The binder covers a largely helical surface of its target, an HTH IS408-type domain-containing protein from Actinomycetes. This surface mixes nonpolar and aromatic side chains with charged ones.

Target sequence: MVRKIQAKLVLRLRAQGLSGRAIARSQGMSRRSVSDVLDAARAVGVGWDDVAGKTDGEVYALLFPGRGERESVYEQPDWARVHRELARVGVTLRILHGEYADGCRRTGKPHMGYDRFCKLYAAYVQKLA

Starting binder: MSDKEFAEYYRRSKRRLERELRRRGYKVLSAGEVADVVFNNPGRKPESFERLFKRAARRARKQ

Computed backbone of the complex, before any changes:
Amino acid sequence: MVRKIQAKLVLRLRAQGLSGRAIARSQGMSRRSVSDVLDAARAVGVGWDDVAGKTDGEVYALLFPGRGERESVYEQPDWARVHRELARVGVTLRILHGEYADGCRRTGKPHMGYDRFCKLYAAYVQKLA
Amino acid sequence: MSDKEFAEYYRRSKRRLERELRRRGYKVLSAGEVADVVFNNPGRKPESFERLFKRAARRARKQ
Repeated sequence: MVRKIQAKLVLRLRAQGLSGRAIARSQGMSRRSVSDVLDAARAVGVGWDDVAGKTDGEVYALLFPGRGERESVYEQPDWARVHRELARVGVTLRILHGEYADGCRRTGKPHMGYDRFCKLYAAYVQKLA
Repeated sequence: MSDKEFAEYYRRSKRRLERELRRRGYKVLSAGEVADVVFNNPGRKPESFERLFKRAARRARKQ
């Protein structure tokens, strides 16, 4: 079970080079709890750079949206599709964001802005291979 | 280029851009702005650092 104050700390220690096992040992957390944070961060596409300025509660809500209930979560782009389409001549992140946003508007769902879209795509890219 | 090469290209470009912008006294770009600069290149093709830096510096000056 991950507490709100632990999510940001785990990401900070990972950025410093500690393994998930080392983080768990040093913080008295179960290895599963540490893995849950790291897996959630990978799934959302964020790292320490993205959360350093956020509060513990904001980080927790970003990583575990269903648990907070009141915290808004944007419809997630299909990053694999975005990556494939970007390889095509003439396709840009601005175009792909526009398509993502249009899709969200058609279904009445909130969408992220372009700046965050680019940032999260970059996070996705960094996890490839 | 492969996914691995593309990821490495992004990391190197970001690090170099941030270093050179700081060294020359430009304002810090957000992570999203840096990503936009580096990936604003259709076809996922690498660009020269000179082109990337020119684009980044233009954004940094405009605030």

The binder's first helix lies against target H83 and the stretch from Y121 to A129. Its second helix meets target Y114, D115, C118 and their neighbours, and the following loop reaches target L86, A87 and G90. All structures and binding changes here come from a computational model, and none is measured. Each mutant is compared with the parent sequence, meaning the best design so far.

## Mutant 1: K4I

Binder K4, in the first helix, rests against target A129. Relative to the parent sequence, K4I is predicted to bind about the same. The isoleucine only grazes target L128 and A129, which suggests that this position is too peripheral for a nonpolar side chain to add much. K4 stays.

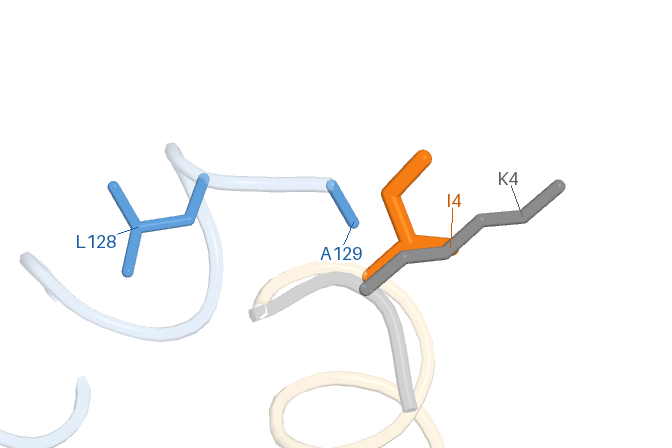
K4I beside target L128 and A129, with the old side chain gray, the new one orange and target residues blue. These views use one predicted model apiece and draw its polar contacts as dashes; the text goes by what most predictions agree on, which may be fewer bonds.

## Mutant 2: D3P

Binder D3 hydrogen-bonds to target H83 and leans on L128. The binder carrying D3P is predicted to fall far short of the parent sequence. Proline keeps the L128 contact, but its side chain cannot hydrogen-bond to H83. That loss may outweigh a new bond from binder N40 to the backbone of target L93.

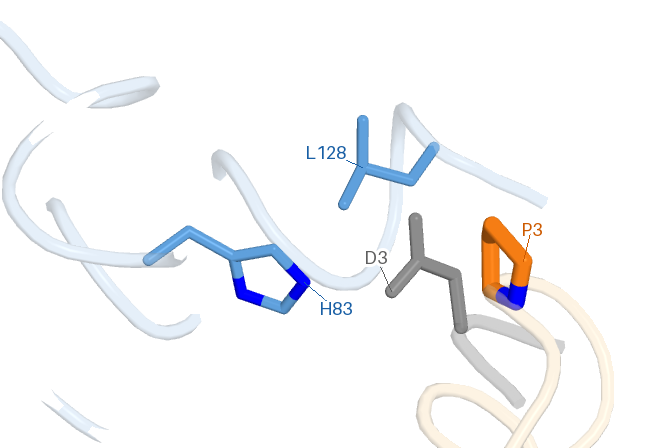
D3P with target H83 and L128.

## Mutant 3: D36I

In the second helix, binder D36 hydrogen-bonds to target Y114 and sits against Y114 and C118. D36I seems to diminish predicted affinity. Isoleucine touches the same residues without the hydrogen bond, and binder S30 loses its bond to target D115. Nonpolar contact is apparently a poor substitute for a polar partner to the tyrosine.

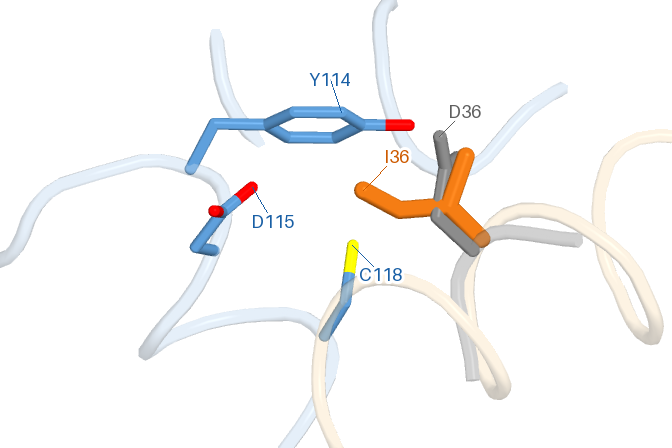
D36I with target Y114, D115 and C118.

## Mutant 4: D3E

D3E lengthens the acidic side chain that bonds to target H83 and touches L128. The computed change in binding is a decrease. Glutamate lies against both residues but makes no hydrogen bond, and binder F39 loses touch with target V125. In this parent sequence, the extra length may misplace the carboxylate, so D3 stays.

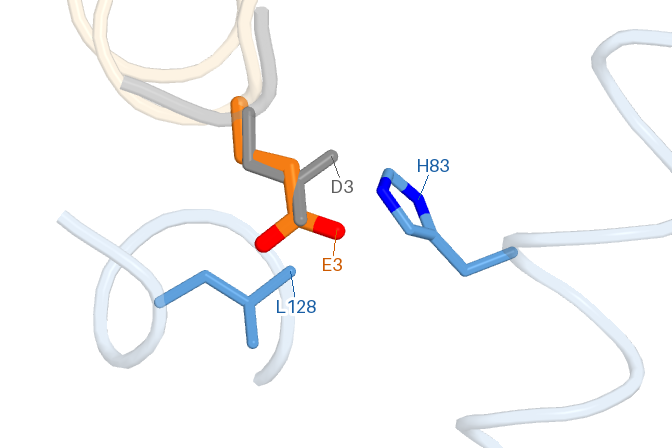
D3E with target H83 and L128.

## Mutant 5: G32S

Binder G32, in the second helix, just brushes target D115, C118 and K119. For the G32S mutant, predicted affinity declines. Serine presses against D115, while binder S30 and E33 lose their hydrogen bonds to that residue and binder A31 leaves target K119. Even a small side chain seems to crowd this close approach.

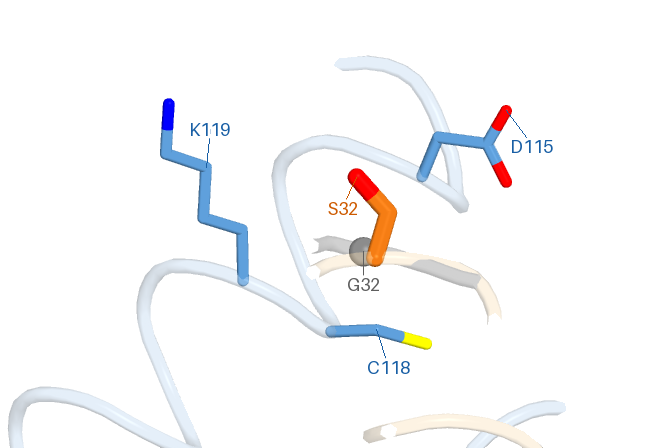
G32S with target D115, C118 and K119.

## Mutant 6: F6L

The ring of binder F6, in the first helix, contacts target H83, Y121 and V125. Relative to the parent sequence, F6L is predicted to bind better. Leucine retains only V125. Elsewhere, binder N40 gains a hydrogen bond to the backbone of target L93, while binder D36 and F39 lose contact with target C118 and L93, respectively. A smaller nonpolar side chain may let the binder settle differently, though the contacts do not clearly explain the gain. F6L becomes the parent sequence.

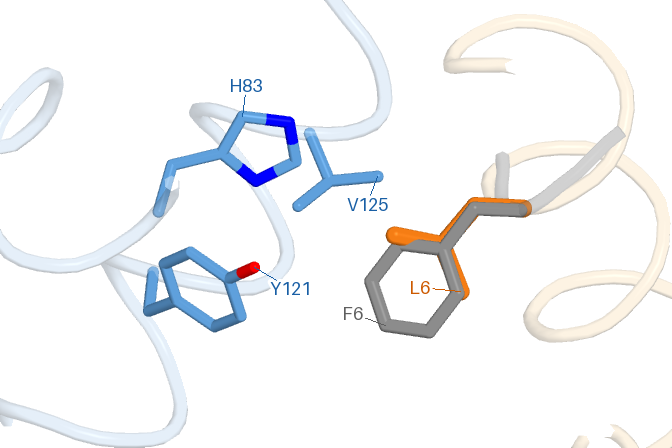
F6L with target H83, Y121 and V125.

## Mutant 7: L6D

Binder L6 now rests on target V125. With L6D, the binder is expected to underperform the parent sequence by a wide margin. Aspartate scarcely reaches H83 or V125, and binder R44 loses a hydrogen bond to target H83. A short, charged group is likely costly beside the nonpolar valine.

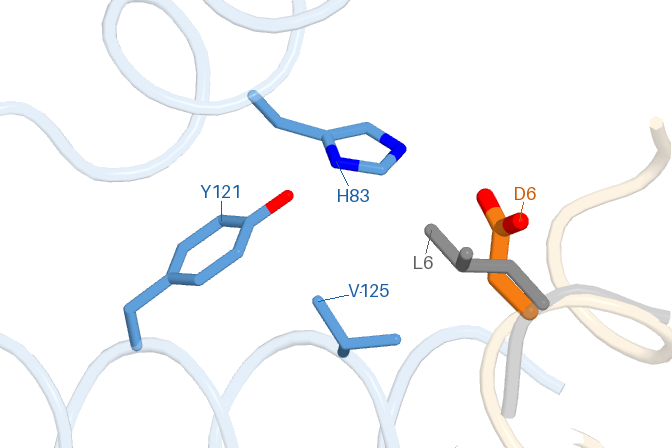
L6D with target H83, Y121 and V125.

## Mutant 8: F39I

Binder F39, in the second helix, lies against target Y121, A122 and V125. F39I appears to cut modelled affinity sharply. The mutant yields no reliable bound arrangement, so its contacts are unknown. Isoleucine is also nonpolar, but it branches near the backbone and may lack the reach and flat shape this patch needs.

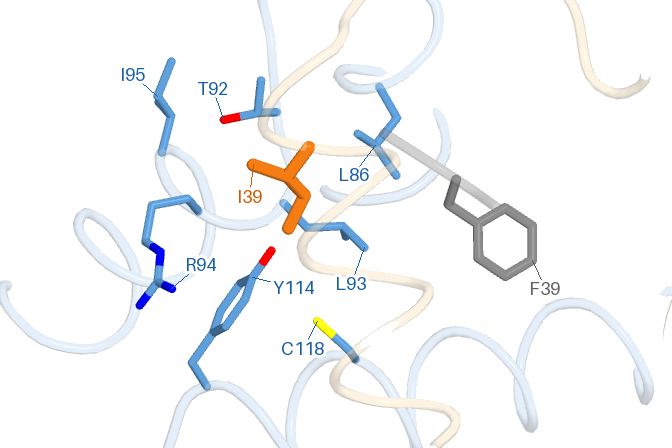
F39I, laid onto the parent's pose, with target L86, T92, L93, R94, I95, Y114 and C118.

## Mutant 9: R44K

From the loop, binder R44 hydrogen-bonds to target H83, including its backbone, and touches H83 and A87. For R44K, the prediction is essentially no change in binding. Lysine bonds instead to the backbone of target L86 and V91. Both side chains are long, positive hydrogen-bond donors, so one set of bonds plausibly replaces the other. R44 stays.

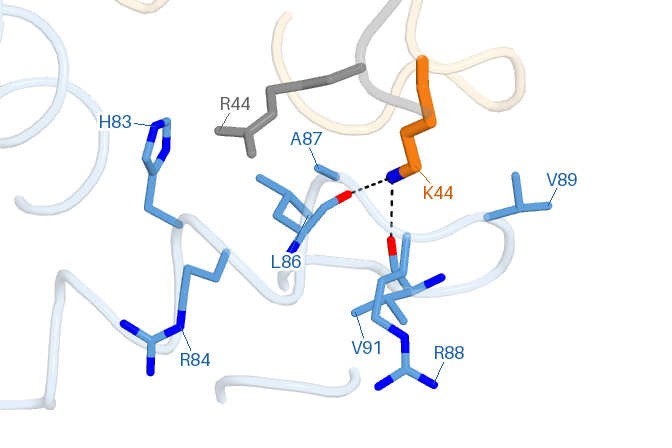
R44K with target H83, R84, L86, A87, R88, V89 and V91.

## Mutant 10: L6S

L6S puts a small polar residue where binder L6 meets target V125. Predicted affinity for this mutant drops. Serine hardly touches the valine. Together with L6D, this suggests that position 6 needs nonpolar bulk, and that a neutral polar group costs less than a negative charge.

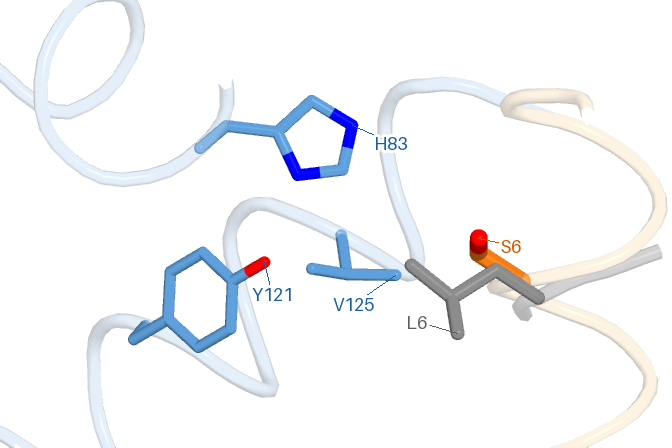
L6S with target H83, Y121 and V125.

## Mutant 11: A31Q

Binder A31, at the start of the second helix, sits against target K119. Relative to the parent sequence, A31Q is expected to bind far worse. No placement on the target is trustworthy enough to read contacts from. Glutamine may be too large for a spot where alanine already reaches the target.

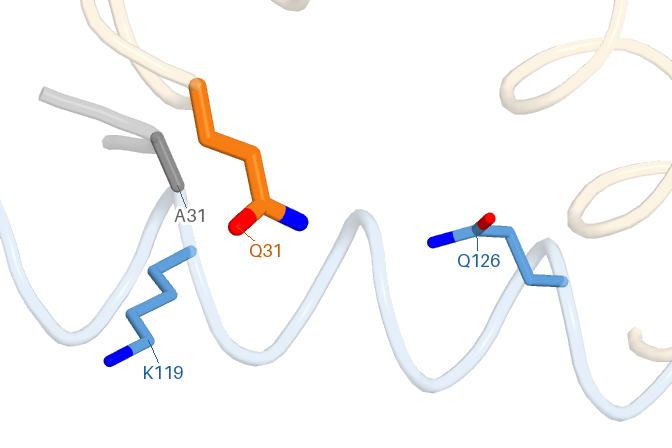
A31Q, laid onto the parent's pose, with target K119 and Q126.

## Mutant 12: D3E

D3E returns, now in the parent sequence containing L6, where binder D3 hydrogen-bonds to target H83 and touches H83 and L128. This mutant is predicted to outperform the parent sequence, and it becomes the new parent.

The pose shifts. E3 makes a backbone hydrogen bond with H83 and lies against H83 and R84, whose positive charge may suit glutamate. Binder L6 moves from target V125 onto H83, L86 and A87. Binder Y10 loses target Q126, and binder S30 loses its bond to target D115.

The same mutation was unfavorable alongside F6, so its effect depends on position 6. Perhaps leucine permits a shift that the larger ring obstructs. A rejected mutation can be worth retesting once a neighbour changes.

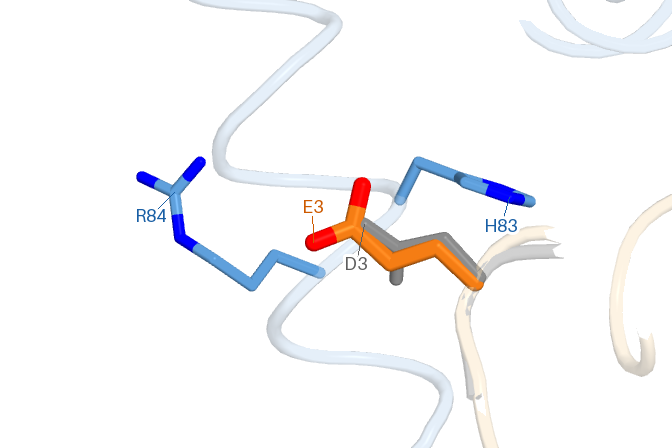
D3E with target H83 and R84, the old binder laid onto the new pose.

## Mutant 13: A7L

In the shifted pose, binder A7 in the first helix touches target L128. A7L seems to weaken computed binding greatly. Leucine reaches V125 as well as L128, so the contacts alone do not explain the loss. Its bulk may interfere with the close seating of the helix.

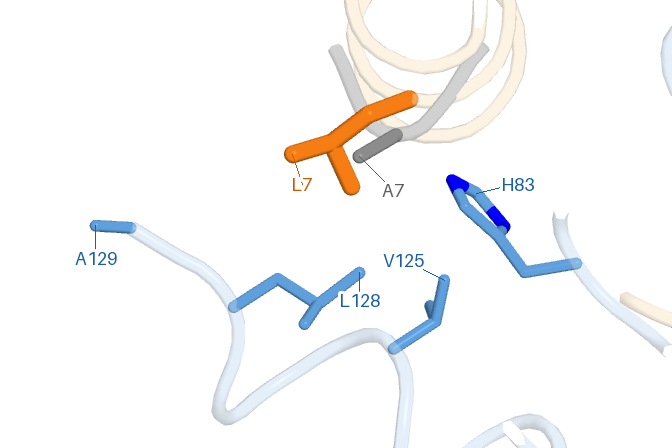
A7L with target H83, V125, L128 and A129.

## Mutant 14: F39Y

Binder F39 now nestles against target L86, L93 and Y121, and forms a backbone-to-backbone hydrogen bond with L93. The predicted effect of F39Y is a large decrease in binding. The complex cannot be modelled with confidence. Tyrosine adds only a hydroxyl, which may find neither room nor a partner here. With F39I, this points to a need for phenylalanine's particular shape.

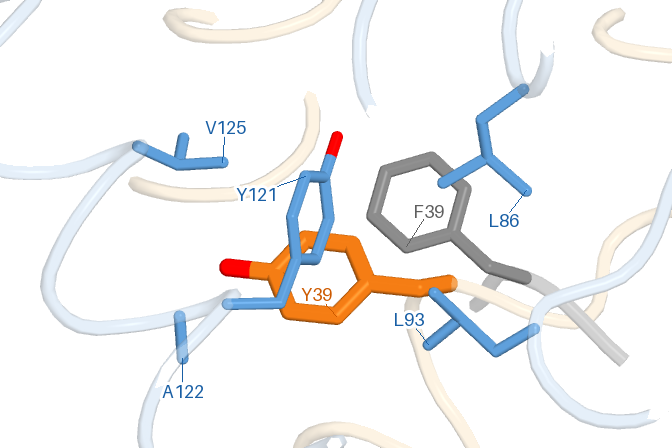
F39Y with target L86, L93, Y121, A122 and V125.

## Mutant 15: A7E

A7E places an acidic side chain where binder A7 meets target L128. The mutant's expected affinity falls. Glutamate still touches L128, but binder P42 loses its backbone hydrogen bond with target G90. Since both a nonpolar and a charged replacement fare worse than alanine, size is the likely shared problem.

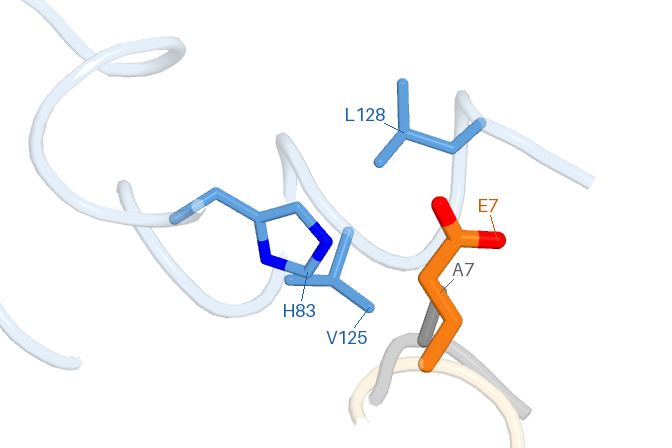
A7E with target H83, V125 and L128.

## Mutant 16: A35P

Within the second helix, binder A35 lightly contacts target L93, C118, Y121 and A122. Relative to the parent sequence, A35P is predicted to bind much more weakly. Its position on the target is left uncertain. Proline lacks the backbone NH that a helix relies on, so it may distort the segment carrying binder D36 and F39.

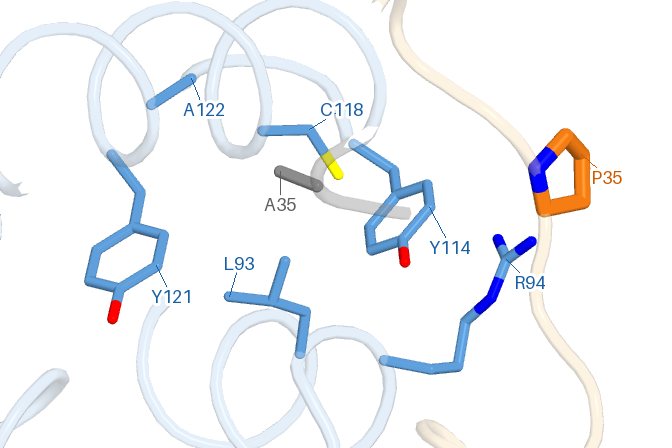
A35P, laid onto the parent's pose, with target L93, R94, Y114, C118, Y121 and A122.

## Mutant 17: G32M

Binder G32 now skims target C118, K119 and A122. The binder carrying G32M is predicted to trail the parent sequence badly. It adopts a different pose, with methionine against target K8, L9, R12 and W48, outside the original site. As with G32S, the likely cause is too little room for a side chain at the original interface.

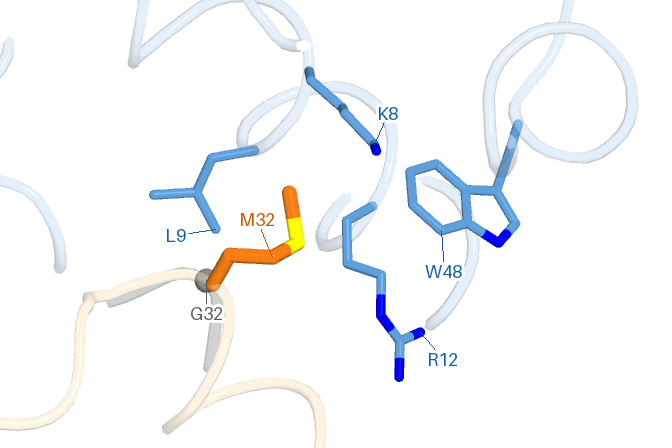
G32M with target K8, L9, R12 and W48, the old binder laid onto the new pose.

## What the predictions favor

The best design is mutant 12, which carries F6L and D3E. It is predicted to bind far better than the starting binder, with a confidently modelled interface.

Final binder: MSEKELAEYYRRSKRRLERELRRRGYKVLSAGEVADVVFNNPGRKPESFERLFKRAARRARKQ

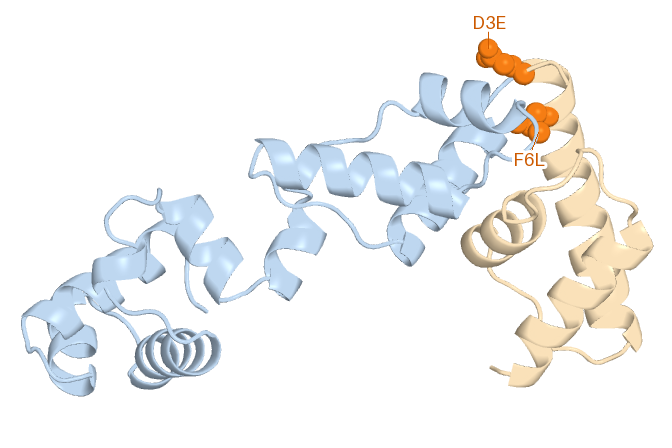
The final complex, with the target pale blue, the binder pale orange and side chains that differ from the start as orange spheres.

The predictions favor a nonpolar core on the binder: phenylalanine at 39 against target L86, L93 and Y121, and leucine at 6 against target H83, L86 and A87. Glutamate at 3, beside target H83 and R84, is favored when paired with that leucine. Aspartate at 36 supplies a hydrogen bond to target Y114.

Binder Y10 also covers target A122 and V125, while binder R11, N40, P42 and K45 hydrogen-bond to the target's backbone, though none of these is tested by mutation. Binder positions 4 and 44 tolerate the substitutions tried, in the earlier pose.

Where the helices approach the target closely, the predictions favor small residues: alanine at binder positions 7, 31 and 35, and glycine at 32. They argue against added bulk there, proline at 3 or 35, short polar or acidic side chains at 6, isoleucine at 36, and even seemingly conservative replacements for F39.